A tryptophan on one strand of the target, a lumazine-binding protein from Lutibacter, is the landmark of the site considered here. Around it lie other aromatic side chains, a helix, and loops rich in asparagine and lysine. The binder is a miniprotein of 68 residues. All structures and binding outcomes below are computed, with no affinity measurement behind them.

Target sequence: MKNLLFYVLIFMCFQMNSQNKNEAEKVKTCINSFFEGMHKADTLLINKVTDTTLILQTIFVNKNKETTLITSSKKNFLKAISNKNPNDIWFEKLMSFNIKIDTNMANVWAPYEFYLNGEFSHCGVNSFQLFKNNGNWEIIYIVDTRRKVCN

Starting binder: DEDAKKIDALIKAVVIEAKEQGVKNIKKYDASLRANVGKLSHEDAFAYLRFMLTMFGYGDDDIEEVMQ

Modelled complex:
Amino acid sequence: MKNLLFYVLIFMCFQMNSQNKNEAEKVKTCINSFFEGMHKADTLLINKVTDTTLILQTIFVNKNKETTLITSSKKNFLKAISNKNPNDIWFEKLMSFNIKIDTNMANVWAPYEFYLNGEFSHCGVNSFQLFKNNGNWEIIYIVDTRRKVCN
Amino acid sequence: DEDAKKIDALIKAVVIEAKEQGVKNIKKYDASLRANVGKLSHEDAFAYLRFMLTMFGYGDDDIEEVMQ
């Protein structure tokens, strides 16, 4: 009886840890789907993994050495994606994922490098906020940094 | 047409930045970009070209200067 209780408690701990990793993998899949949509100009896929009120921001130092914040609506972002030149190859390489989950909220810190037609363009970090809506993770906010010199 | 002039200026800026980044066969790139943009409404062309320029580190003020 003592040994059975001990094994049940160990089993329950393994199941809890597996469920946490499962949610983190779902968050990662959501983010990877977003970039797959961007790379393929698949606005339907992007819509599936993003909230209707999505706002995208970018932080960088401009050519005049001024710190700059740009805001883009989901509408303008999707227009740009839908009109991607089919001859262009966009590739965002995510270097790692740091994922934190609190019930139906997630945030992700993901360093990246972006390539245009095989040529290095810029690097930075993506910061994502996500919402779990009826069992499905959706991106509600993105901000990234962009720079030419990677650390 | 005022929009057409602004769009042409934005295209030129994108091509310059792509060349500086190391994109090969820049004449082909320019022609491909112009062909793609030429299929778009002016609204869609502005959105696409602004997206490309922010990729190259242009802020809103920089983009406005290109269009002036």

Each variant makes one substitution in the running best, initially the starting binder, and is compared with it. A substitution is carried forward only if it improves predicted binding.

## Leucine at position 44

With leucine in place of Asp44, the binder is predicted to bind much more weakly. The aspartate, on binder helix 3, rests against target Asn83, while the variant cannot be placed reliably on the target. A hydrophobic side chain may be a poor match for this polar patch.

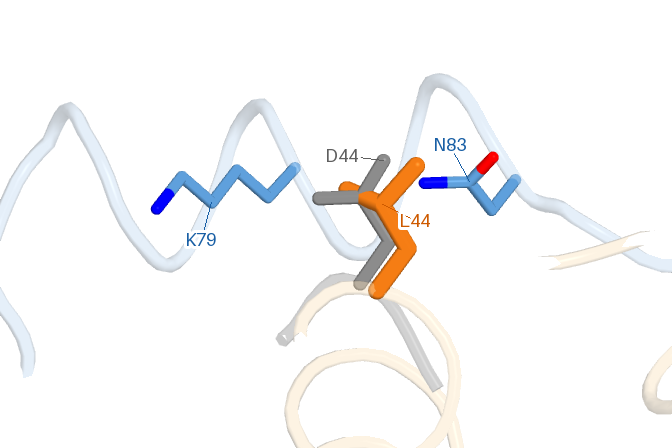
Leucine (orange) in place of binder Asp44 (gray), with target Lys79 and Asn83 in blue. In every panel, a dashed line is a polar contact in that particular model; the text follows the consensus of the predictions, so the two can differ.

## Tyrosine at position 55

The variant with tyrosine in place of Met55 is predicted to bind more weakly. This helix 3 methionine lies against target Phe114, and its backbone hydrogen-bonds to His122. Tyrosine touches both and reaches target Arg146, but the hydrogen bond is gone. The rigid ring probably fits less easily than the flexible methionine.

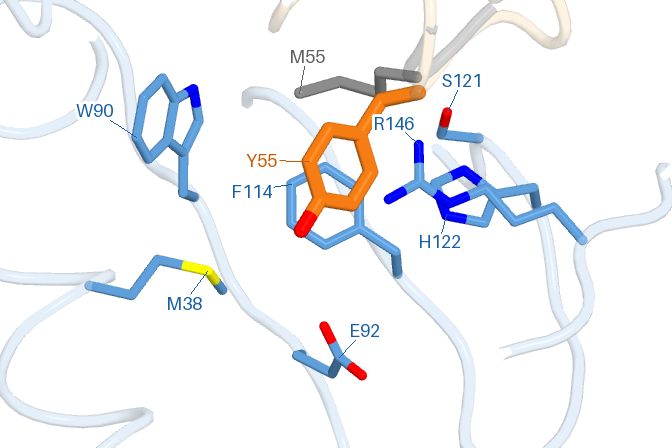
Tyrosine in place of Met55, with target Trp90, Phe114, His122 and Arg146.

## Tryptophan at position 57

Tryptophan in place of Gly57 gives a variant predicted to bind far more weakly. The glycine, in the loop after helix 3, only grazes target Phe60, Asn62 and Lys63. Tryptophan spreads over target Phe60, His122, Arg146, Arg147 and Lys148, but binder Gln21 loses its contact with target Phe120 and its hydrogen bond to Ser121. Making room for the large ring may disturb the rest of the interface.

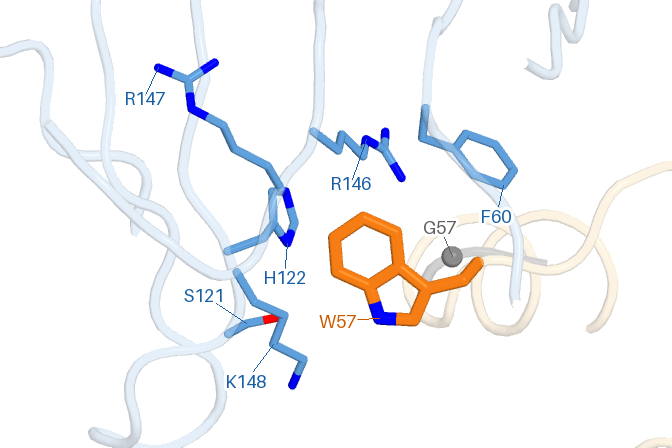
Tryptophan in place of Gly57, with target Phe60, His122, Arg146, Arg147 and Lys148.

## Phenylalanine at position 58

Phenylalanine in place of Tyr58 leaves predicted binding about the same. Without its hydroxyl, this loop residue trades contact with target Lys63 for a light touch on Phe60 and Ile70, and binder Gln21 parts from target Phe120. The hydroxyl seems dispensable.

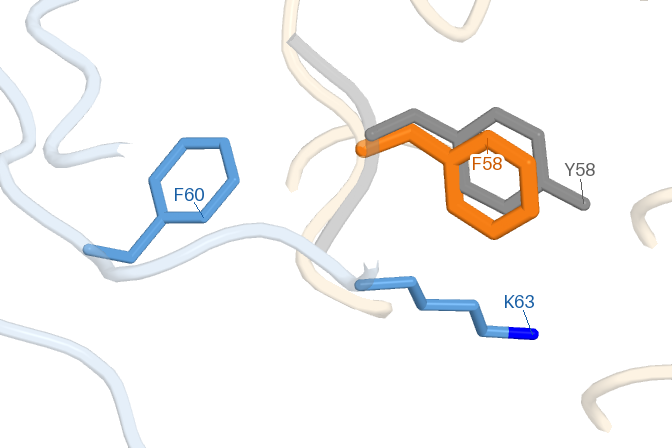
Phenylalanine in place of Tyr58, with target Phe60 and Lys63.

## Lysine at position 47

A binder carrying lysine in place of Ala47 is predicted to bind much more weakly. The small helix 3 alanine sits against target Lys79, and the variant yields no trustworthy complex. Crowding and repulsion between the two lysines are both plausible causes, which this variant cannot separate.

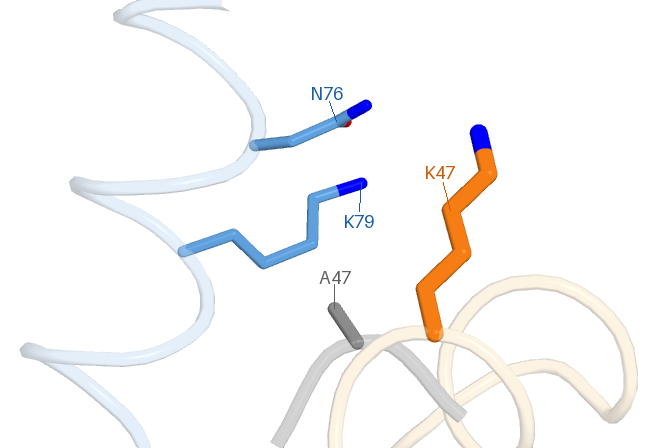
Lysine in place of Ala47, with target Asn76 and Lys79.

## Glutamine at position 17

With glutamine in place of Glu17, the binder is predicted to bind about as tightly as before. The glutamate on helix 1 forms a salt bridge with target Lys63, whereas the neutral amide finds no lasting partner. The bridge apparently adds little, as is common when water competes for the charges.

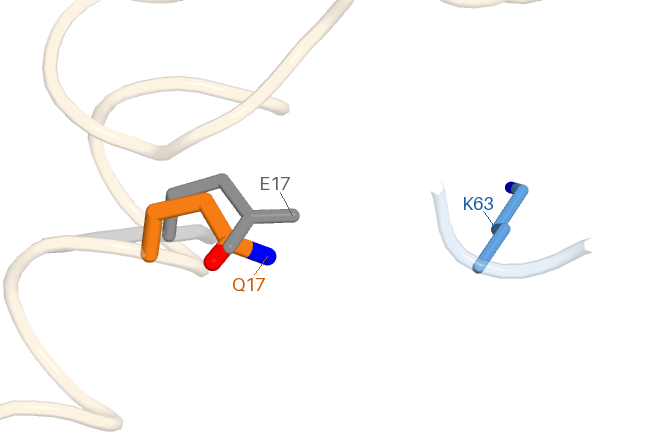
Glutamine in place of Glu17, with target Lys63.

## Glycine at position 24

Predicted binding is essentially unchanged by glycine in place of Lys24. This loop lysine only brushes target Glu119, and glycine makes no persistent contact, so there seems to be little to lose.

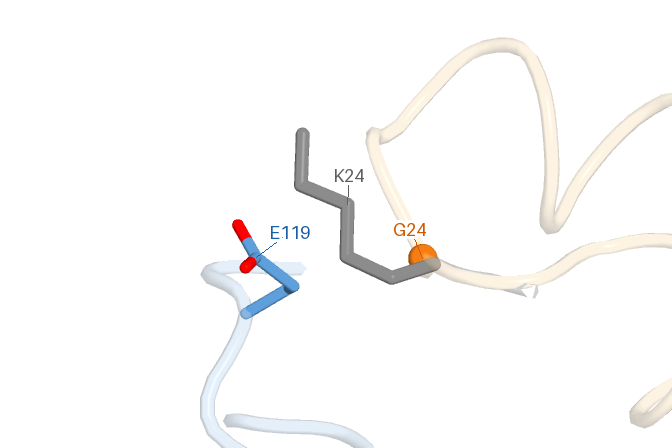
Glycine in place of Lys24, with target Glu119.

## Glutamine at position 36

The binder is predicted to bind more weakly with glutamine in place of Asn36. From helix 2, either amide hydrogen-bonds to the backbone of target Asn83 and lies against Asn85. Elsewhere, binder Tyr48 gains a hydrogen bond to the backbone of target Asn85, and binder Gln21 loses touch with target Phe120. These contacts do not clearly explain the decline.

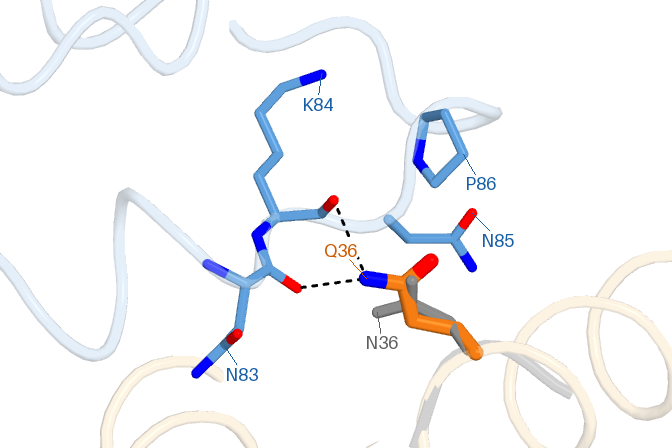
Glutamine in place of Asn36, with target Asn83, Lys84, Asn85 and Pro86.

## Isoleucine at position 56

Isoleucine in place of Phe56 produces a variant predicted to bind far more weakly. The phenylalanine, at the end of helix 3, leans on target Leu116. With isoleucine, no dependable binding arrangement emerges. Both side chains are hydrophobic, which suggests that the ring's reach or flat shape matters.

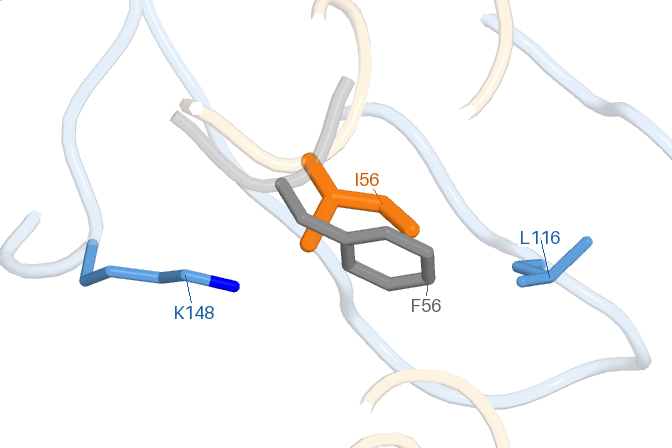
Isoleucine in place of Phe56, with target Leu116 and Lys148.

## Tyrosine at position 52

With tyrosine in place of Met52, the design is predicted to bind more weakly. The helix 3 methionine rests on target Trp90. Tyrosine touches and hydrogen-bonds to both Trp90 and target Asp88, and binder Tyr48 gains a bond to the backbone of target Asn85. However, binder Gln21 loses its contact with target Phe120 and its bond to Ser121, and binder Asn36 no longer lies against target Asn85. The local gains seem to come at the expense of fit elsewhere.

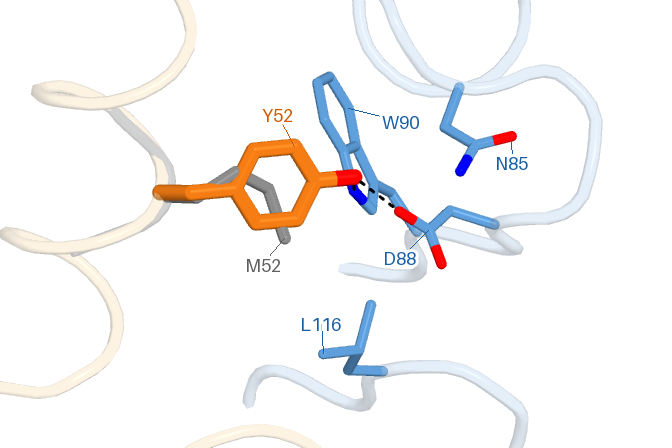
Tyrosine in place of Met52, with target Asn85, Asp88, Trp90 and Leu116.

## Isoleucine at position 21

The variant with isoleucine in place of Gln21 is predicted to bind much more tightly, and it becomes the running best. The glutamine on helix 1 contacts target Phe120 and Ser121, hydrogen-bonding to the serine. Isoleucine gives up that bond and settles against target Leu116, Glu119 and Ser121, while binder Lys24 gains a salt bridge with Glu119. Covering the target's leucine with a nonpolar side chain is probably worth more than the hydrogen bond, since an amide must shed bound water to enter an interface.

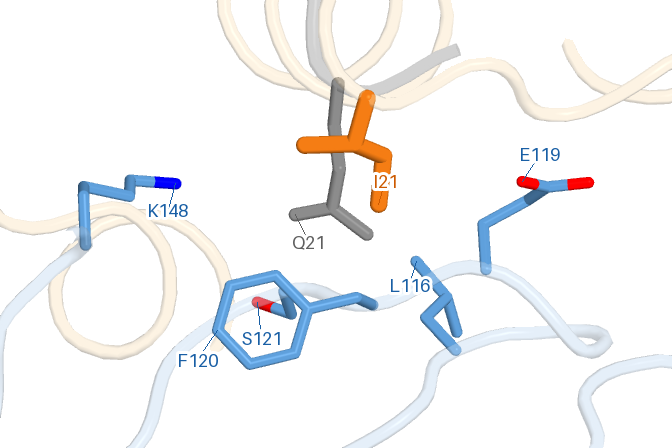
Isoleucine in place of Gln21, with target Leu116, Glu119, Phe120 and Ser121.

## Aspartate at position 17

Aspartate in place of Glu17 makes no appreciable difference to the predicted binding of the running best, which now carries Ile21. The shorter acid only skims target Lys63 and loses the salt bridge. As with glutamine, the result suggests that this pairing is optional.

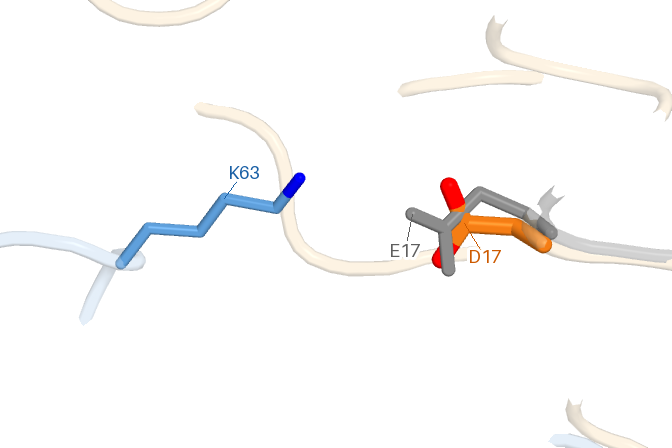
Aspartate in place of Glu17, with target Lys63.

## Histidine at position 17

Given histidine in place of Glu17, the binder is predicted to bind more weakly. Histidine drops the bridge to target Lys63 and lightly touches Lys148. Meanwhile, binder Val23 meets target Leu116, and binder Glu65 pairs with Lys63. Glutamine and aspartate lose the original bridge without penalty, so the ring itself may be the difficulty, though the contacts do not show why.

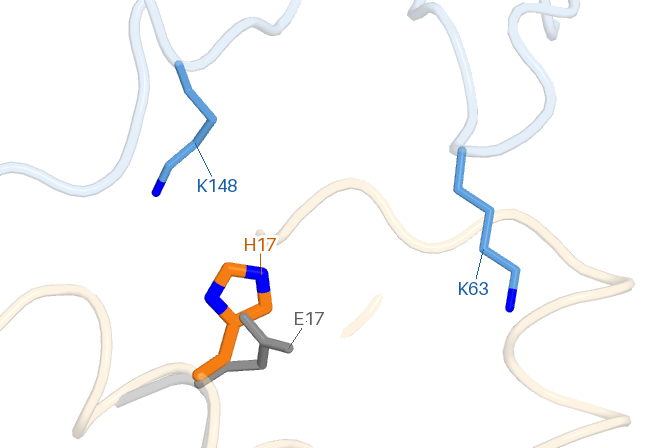
Histidine in place of Glu17, with target Lys63 and Lys148.

## Glutamate at position 57

Glutamate in place of Gly57 gives a variant predicted to bind more tightly, and it joins Ile21 in the running best. Where glycine hardly reaches the target, glutamate lies along Phe60, Arg146 and Lys148. In addition, binder Thr54 meets target Phe60, the backbone of binder Phe56 hydrogen-bonds to target Lys63, and binder Asp62 touches target Asn62.

A flexible acid plausibly suits these positively charged neighbours, although no salt bridge appears. Tryptophan reaches the same residues in the starting binder and fares poorly, so simply filling the space seems insufficient.

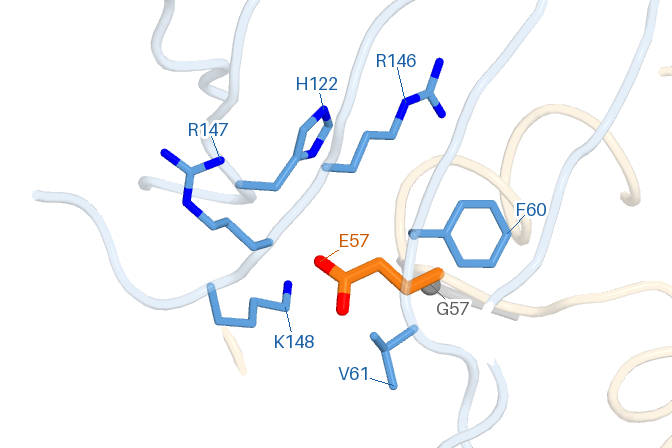
Glutamate in place of Gly57, with target Phe60, Arg146, Arg147 and Lys148.

## Leucine at position 52

With leucine in place of Met52, predicted binding stays level with the running best. Leucine has only a glancing contact with target Trp90, where methionine sits firmly, and binder Tyr48 gains contact with target Ala80. Taken with the tyrosine variant, this suggests a preference for a medium-sized nonpolar side chain. Methionine stays.

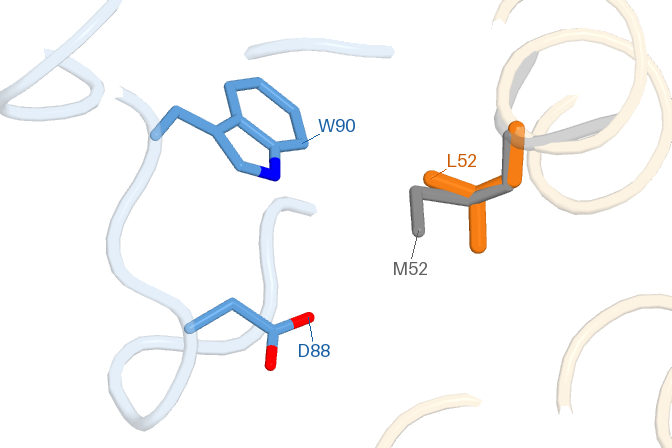
Leucine in place of Met52, with target Asp88 and Trp90.

## Arginine at position 43

The variant with arginine in place of Glu43 is predicted to bind about as tightly as the running best. This helix 3 glutamate pairs with target Lys79 in the starting binder, but has no stable target partner in the running best, and arginine finds none either. That may be why reversing the charge is tolerated, even though binder Tyr48 loses a hydrogen bond to the backbone of target Asn85.

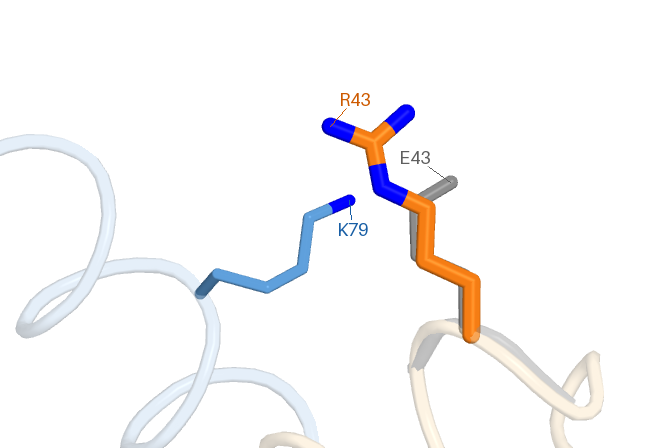
Arginine in place of Glu43, with target Lys79.

## Glutamine at position 54

Glutamine in place of Thr54 has no clear effect on predicted binding. The helix 3 side chain switches from target Phe60 to Ile70, while the backbone keeps its hydrogen bond to target Arg146. One side-chain contact appears to stand in for the other.

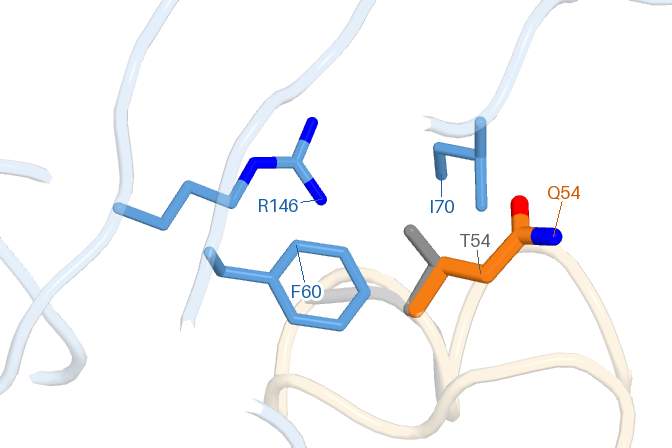
Glutamine in place of Thr54, with target Phe60, Ile70 and Arg146.

## Glutamate at position 56

With glutamate in place of Phe56, the binder is predicted to bind far more weakly. In the running best, Phe56 engages target Lys63 through its backbone, and the variant has no reliable placement. Glutamate could in principle make the same bond. Since isoleucine also fares badly, the ring may help hold this part of the binder in shape.

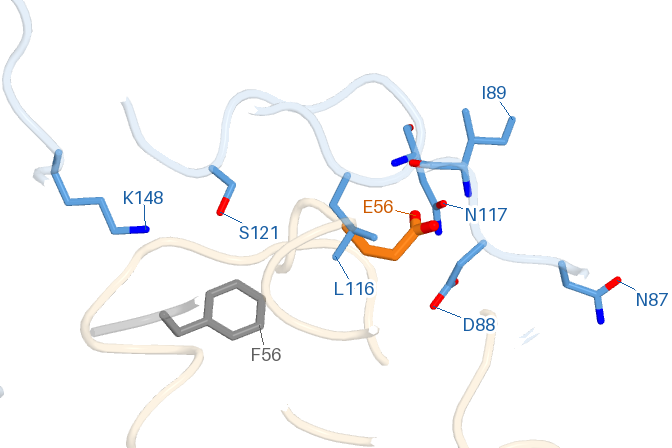
Glutamate in place of Phe56, laid onto the earlier design's pose, with target residues including Leu116, Asn117, Ser121 and Lys148.

## What the predictions favor

The best design overall has isoleucine in place of Gln21 and glutamate in place of Gly57. It is predicted to bind much more tightly than the starting binder, and its interface is modelled with confidence.

Final binder: DEDAKKIDALIKAVVIEAKEIGVKNIKKYDASLRANVGKLSHEDAFAYLRFMLTMFEYGDDDIEEVMQ

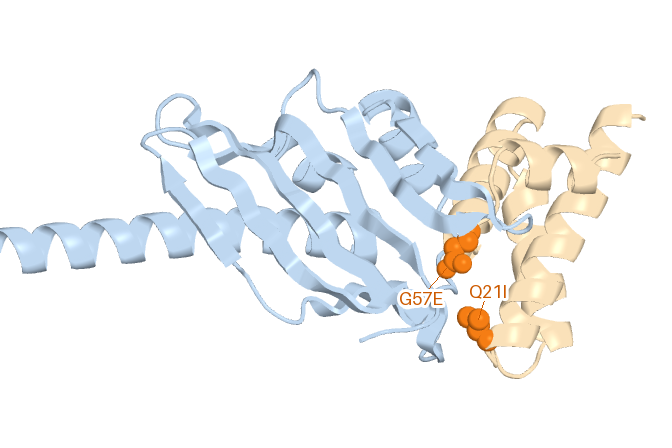
The final complex, with the target pale blue, the binder pale orange, and binder Ile21 and Glu57 as orange spheres.

The predictions favor a nonpolar face on helix 3, where binder Phe51, Met52 and Met55 gather around target Trp90. Beside it, binder Ser32, Asn36 and Tyr48 hydrogen-bond to the target stretch from Asn83 to Asn87. The roles of Ser32, Tyr48 and Phe51 rest on modelled contacts alone, as no variant changes them.

At the binder positions varied, the preferred side chains are nonpolar isoleucine at 21, facing target Leu116, and acids at 44 and 57, near the target's positive charges. The predictions also favor asparagine at 36, small alanine at 47, methionine or leucine at 52, flexible methionine at 55 and the phenylalanine ring at 56. Positions 24, 43, 54 and 58 tolerate the substitution tried at each, and 17 accepts glutamine or aspartate but not histidine.

The predictions argue against leucine at 44, lysine at 47, loss of the ring at 56, and bulky aromatics at 52, 55 or 57, even when those rings touch more of the target.